# Designing a minibinder against a bacterial nucleotidyltransferase domain

Our target is a bacterial polymerase beta nucleotidyltransferase domain-containing protein.

Target sequence: MSASSREILAELKALLAHRFGEEVQQVMLFGSQSQGTATEDFDYDILVVLQHEYDWRKEKQIINACYHLDLKYDILTDVKVISLNELHSPKGQQPYIVNALQKGMSV

Starting binder: QMIEKFAKEFKKMAKKDDVSAYDFDELFDWMVEEAKKKKKNGELSEKEMDELGEWMYEMEKEFRREYLKKRRRKRRKKKQ

Every structure and outcome we discuss is a computed prediction, and none is a laboratory measurement.

## Candidate 1

Note that Ala21Leu/Arg64His/Arg72Leu is expected to leave the complex about as strong as before. On the binder, Leu21 only grazes target Tyr67, while His64 keeps packing against that ring but loses the hydrogen bond to target Asn64. Binder Leu72 leaves the target's Asp41 for its Phe42 and Ile75. Gains and losses may cancel, and the starting design remains the current lead.

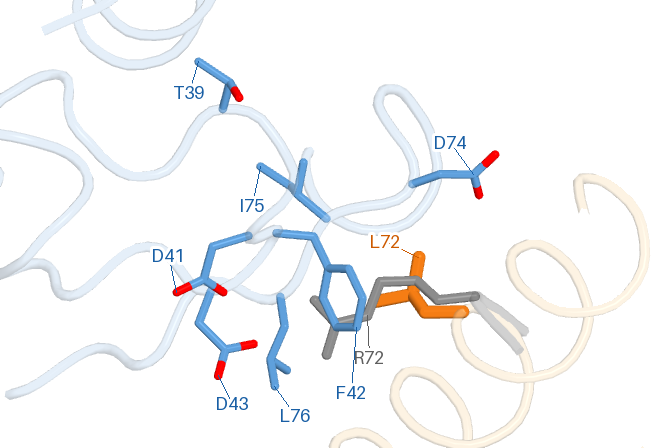
Arg72Leu, with the old side chain in gray, the new one in orange, and target residues including Asp41, Phe42 and Ile75 in blue. Only one of the repeated predictions is pictured each time, with dashes for its possible hydrogen bonds; the description keeps to bonds found in a majority of the models.

## Candidate 2

Here is the call for Arg65Phe: predicted binding is down. The binder's arginine forms salt bridges with Asp43 and Asp78 on the target's strands. Phenylalanine keeps the packing against target Leu76 but cannot pair with those acids, which probably explains the drop.

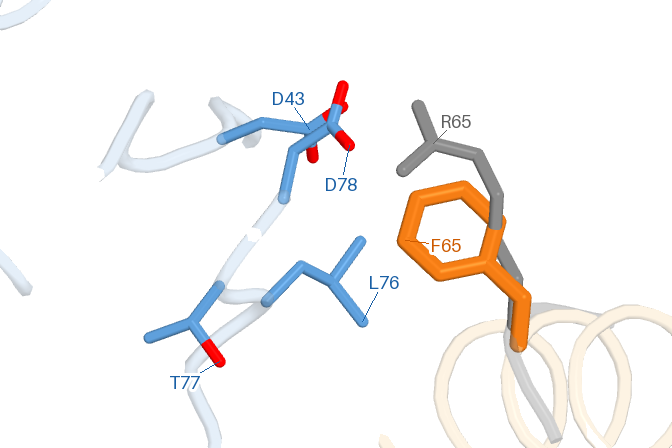
Arg65Phe beside target Asp43, Leu76 and Asp78.

## Candidate 3

Carrying Arg72Lys, the modelled complex appears far less stable than the current lead. Lysine keeps the charge and packs against target Phe42 and Asp74, but both it and binder Arg76 lose hold of target Asp41. These shifts alone do not explain so large a fall.

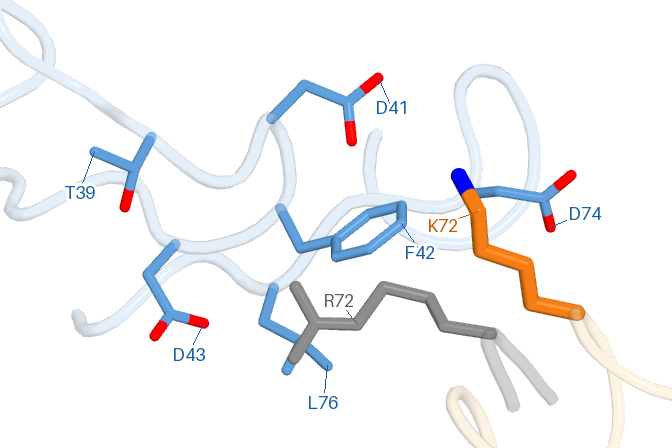
Arg72Lys beside target Asp41, Phe42 and Asp74.

## Candidate 4

The predicted consequence of Tyr57Gln is weakened binding. The binder's tyrosine lies against target Trp56, Glu59, Lys60 and Ile63, and hydrogen-bonds to that glutamate. Glutamine retains only the contact with target Lys60, suggesting that this helical surface needs a broad ring to cover it.

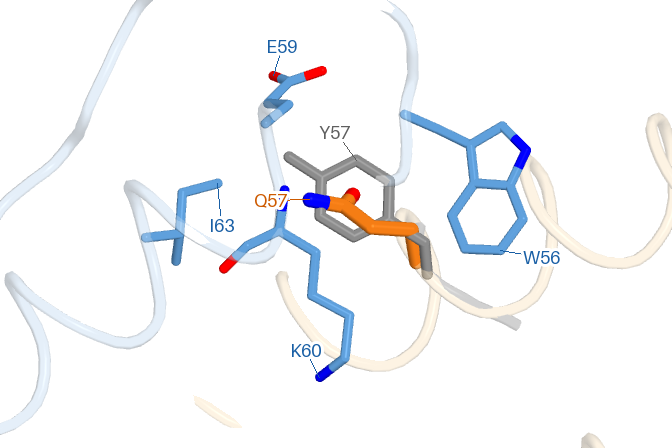
Tyr57Gln facing target Trp56, Glu59, Lys60 and Ile63.

## Candidate 5

Note that Glu60Thr is expected to weaken the complex greatly. Binder Glu60 forms a salt bridge with target Lys60, which a short, neutral threonine cannot reproduce. But the altered binder cannot be placed reliably on the target, so we cannot tell whether that bridge is the reason.

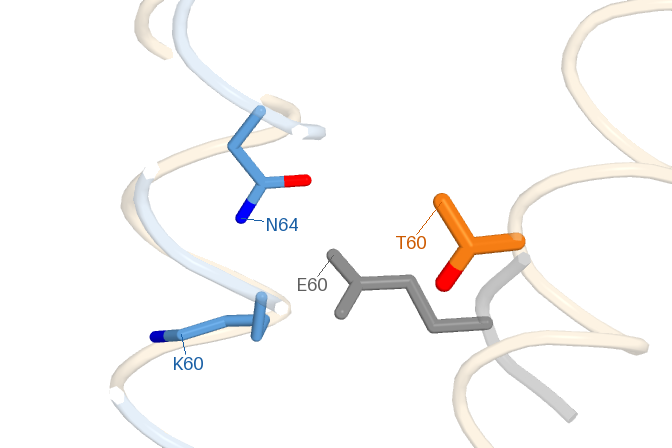
Glu60Thr with target Lys60 and Asn64.

## Candidate 6

The call for Ala21Ile: computed binding is down. Both side chains rest against target Tyr67, while elsewhere binder Lys61 loses its salt bridge to target Glu59. Perhaps the extra bulk nudges the binder out of position, though the local contact offers no clear explanation.

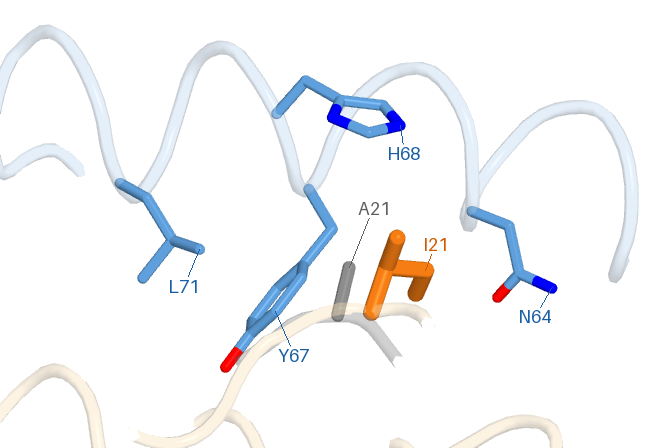
Ala21Ile near target Tyr67, His68 and Leu71.

## Candidate 7

With Arg72Leu alone, the modelled complex appears more stable than the current lead. Leucine gives up arginine's hydrogen bond to the backbone of target Asp41 and settles against target Phe42, Asp74 and Ile75. Binder Arg76 also moves onto that phenylalanine.

Nonpolar packing between these loops seems to outweigh the lost salt bridges to target Asp41 and Asp43, and charged lysine presumably suits the spot poorly. We can also infer that the other substitutions in the first candidate masked this benefit. We carry Arg72Leu forward.

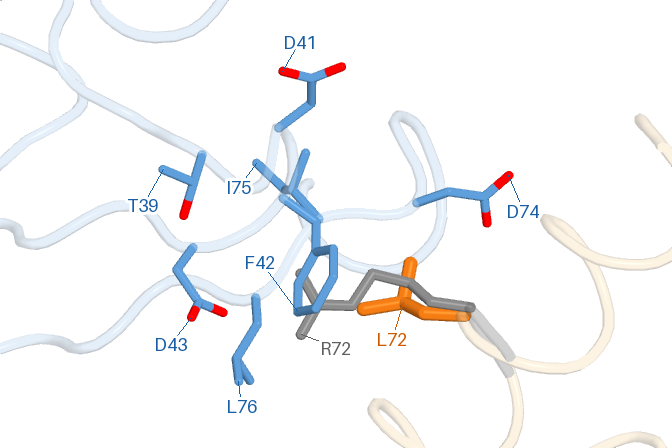
Arg72Leu among target Asp41, Phe42, Asp74 and Ile75.

## Candidate 8

The expected consequence of Leu68Arg is sharply weakened binding. Binder Leu68 sits against target Tyr67, Asp70 and Leu76. Arginine trades that packing for hydrogen bonds to the backbone of target Asp70 and Ile75. In this setting, those bonds apparently cannot repay the lost packing.

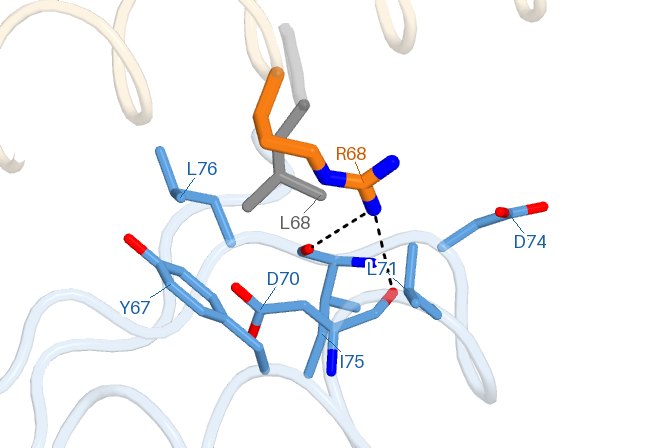
Leu68Arg beside target Tyr67, Asp70, Ile75 and Leu76.

## Candidate 9

Notice that Leu68Ile is expected to weaken the complex. Isoleucine keeps leucine's partners and adds target Leu71, but binder Tyr22 leaves target His68, and binder Arg64 loses its hydrogen bond to target Asn64. Branching closer to the backbone may disturb how the neighbours fit.

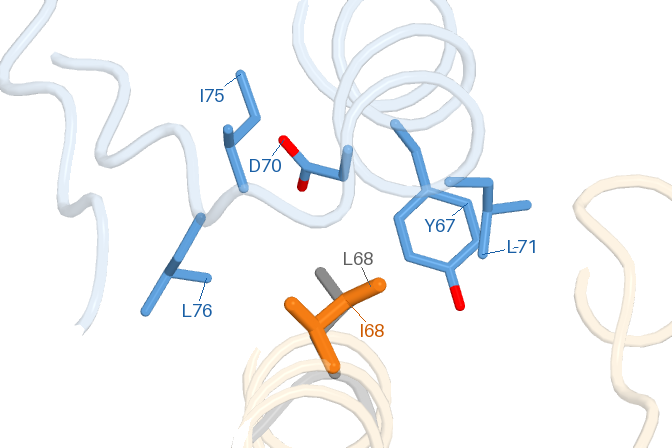
Leu68Ile beside target Tyr67, Asp70, Leu71 and Leu76.

## Candidate 10

Here is the call for Val32Phe: predicted binding is up. Valine, on the binder's second helix, makes no lasting contact with the target, whereas phenylalanine just reaches target Trp56. So light a touch may not be the whole explanation. Val32Phe joins Arg72Leu in the current lead.

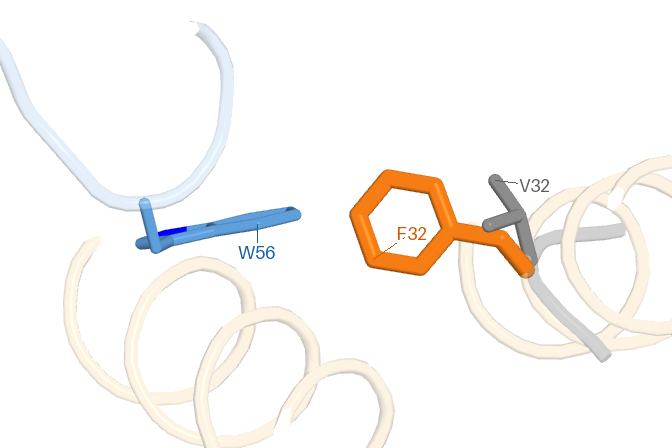
Val32Phe near target Trp56.

## Candidate 11

Carrying Val19Met/Asp50Ile/Gly53Ile, the predicted complex appears much less stable than the current lead. Binder Met19 only brushes target Tyr67, and binder Ile53 gains packing against target Trp56. Replacing binder Asp50, however, removes a hydrogen bond to that tryptophan and a salt bridge to target Arg57. That loss is a plausible cause, but no candidate isolates it.

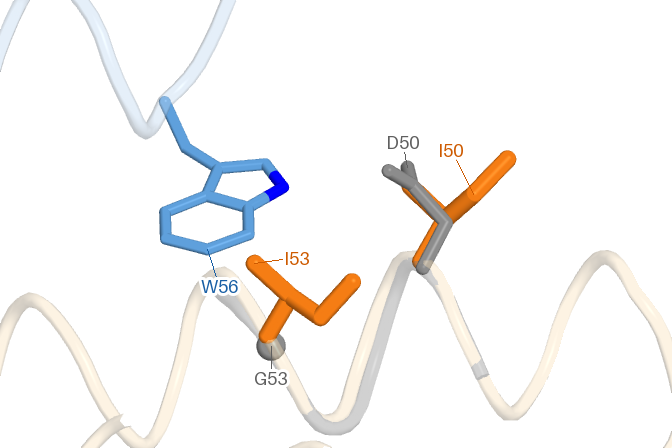
Asp50Ile and Gly53Ile near target Trp56, with the old binder laid onto the new pose.

## Candidate 12

The computed consequence of Asp25Asn is preserved binding. The binder's salt bridge to target Lys60 becomes a hydrogen bond, and the bond to target Asn64 survives. A neutral polar group therefore seems sufficient here. With no clear gain, the current lead keeps aspartate.

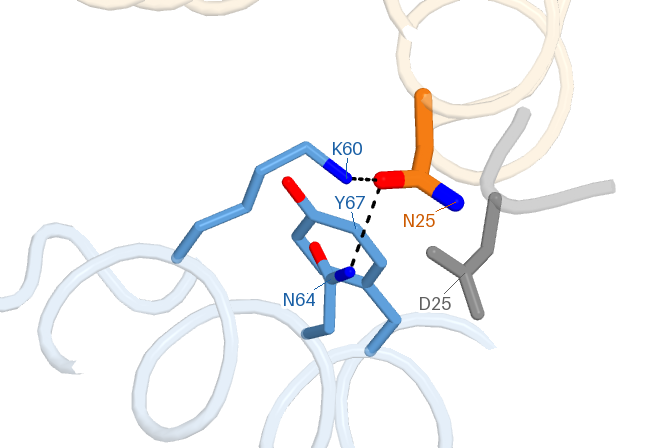
Asp25Asn facing target Lys60, Asn64 and Tyr67.

## Candidate 13

Note that Lys69Ile is expected to leave the complex's stability essentially unchanged. Either side chain leans on target Leu76, suggesting that lysine contributes through its hydrocarbon stretch more than its charge. Lysine stays.

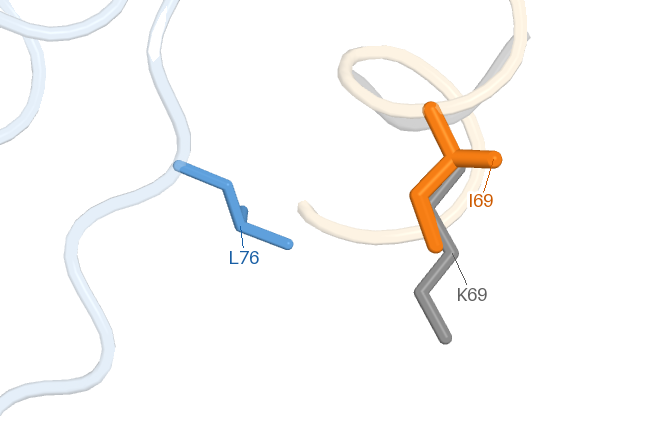
Lys69Ile beside target Leu76.

## Candidate 14

The call for Arg75His: modelled binding is flat. Histidine still packs against target Asp74 and offers a hydrogen bond in place of arginine's salt bridge. It looks like an even exchange, and the current lead keeps arginine.

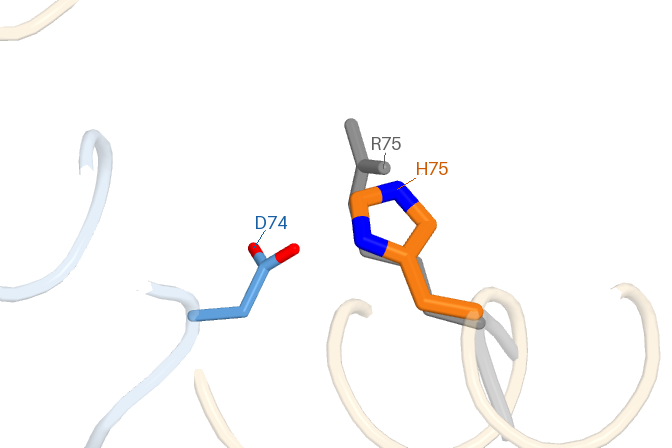
Arg75His beside target Asp74.

## Candidate 15

With Tyr57Trp, the computed complex appears about as stable as the current lead. Tryptophan keeps the hydrogen bond to target Glu59 and covers target Trp56, Lys60 and Ile63, which fits our idea that this surface favors a ring. Binder Glu60 loses its salt bridge to target Lys60 with no net penalty, so that bridge may be dispensable here. Tyrosine remains in the current lead.

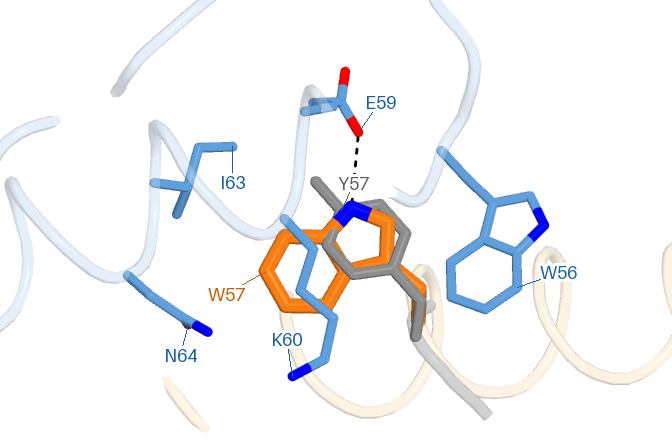
Tyr57Trp facing target Trp56, Glu59, Lys60 and Ile63.

## Candidate 16

The predicted consequence of Tyr57Trp/Arg65Phe/Leu68Arg is strengthened binding, although separately these substitutions were neutral, harmful and very harmful, respectively. What differs now?

Binder Trp57 keeps tyrosine's contacts and adds target Ile63. Binder Arg65 has already lost its salt bridges in the current lead, so phenylalanine probably sacrifices less, and it packs against target Leu76 and Asp78. Binder Arg68 again bonds to the backbone of target Asp70 and Ile75, but now also packs against target Asp70 and Leu76 and forms a salt bridge with target Asp74. We cannot credit any one substitution, and all three are kept.

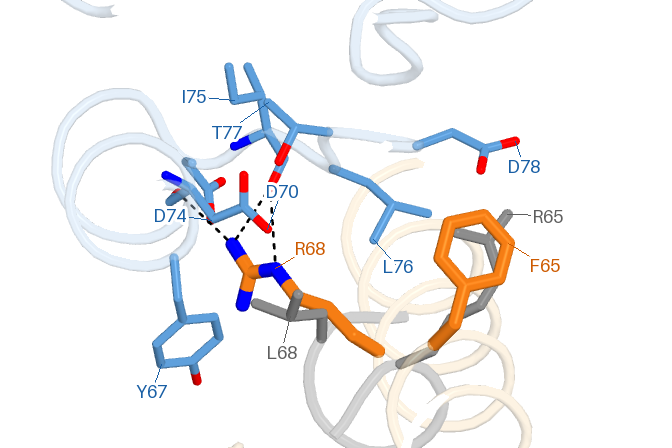
Leu68Arg and Arg65Phe beside target Asp70, Asp74, Ile75, Leu76 and Asp78.

## What this target wants

The best design carries Val32Phe/Tyr57Trp/Arg65Phe/Leu68Arg/Arg72Leu. It is predicted to bind far better than the starting design, and its interface is modelled with confidence.

Final binder: QMIEKFAKEFKKMAKKDDVSAYDFDELFDWMFEEAKKKKKNGELSEKEMDELGEWMWEMEKEFRFEYRKKRLRKRRKKKQ

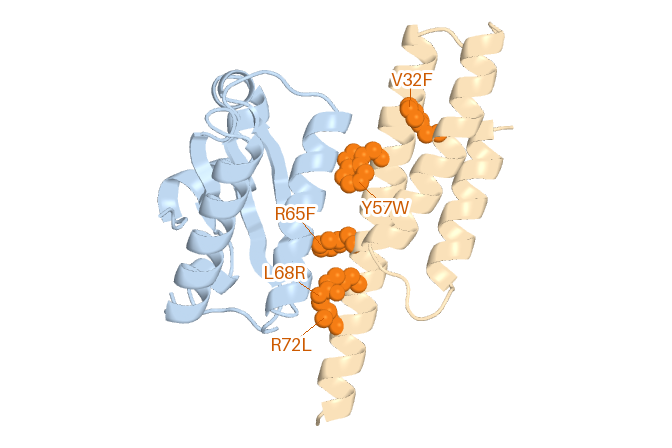
The whole final complex, with the target in pale blue, the binder in pale orange and the substituted side chains as orange spheres.

Around target Trp56, the predictions favor aromatic side chains: phenylalanine at binder position 32, alongside the binder's Phe28, and tyrosine or tryptophan at its position 57. Between target Phe42 and Ile75, they favor leucine at binder position 72 over arginine or lysine.

Polar contacts surround this packing. The predictions support keeping binder Glu60 opposite target Lys60 and, less certainly, binder Asp50 opposite target Arg57. Binder positions 25 and 75 tolerate hydrogen bonds in place of salt bridges, and position 69 accepts a nonpolar side chain.

Near target Leu76, the preference depends on context. Binder Phe65 and Arg68 are favored only in combination, alongside Trp57 in the improved binder, while single substitutions on earlier leads favor the original arginine and leucine. Within the binder, the predictions argue against isoleucine at 21 or 68, losing the ring at 57, and giving up packing at 68 for backbone hydrogen bonds alone.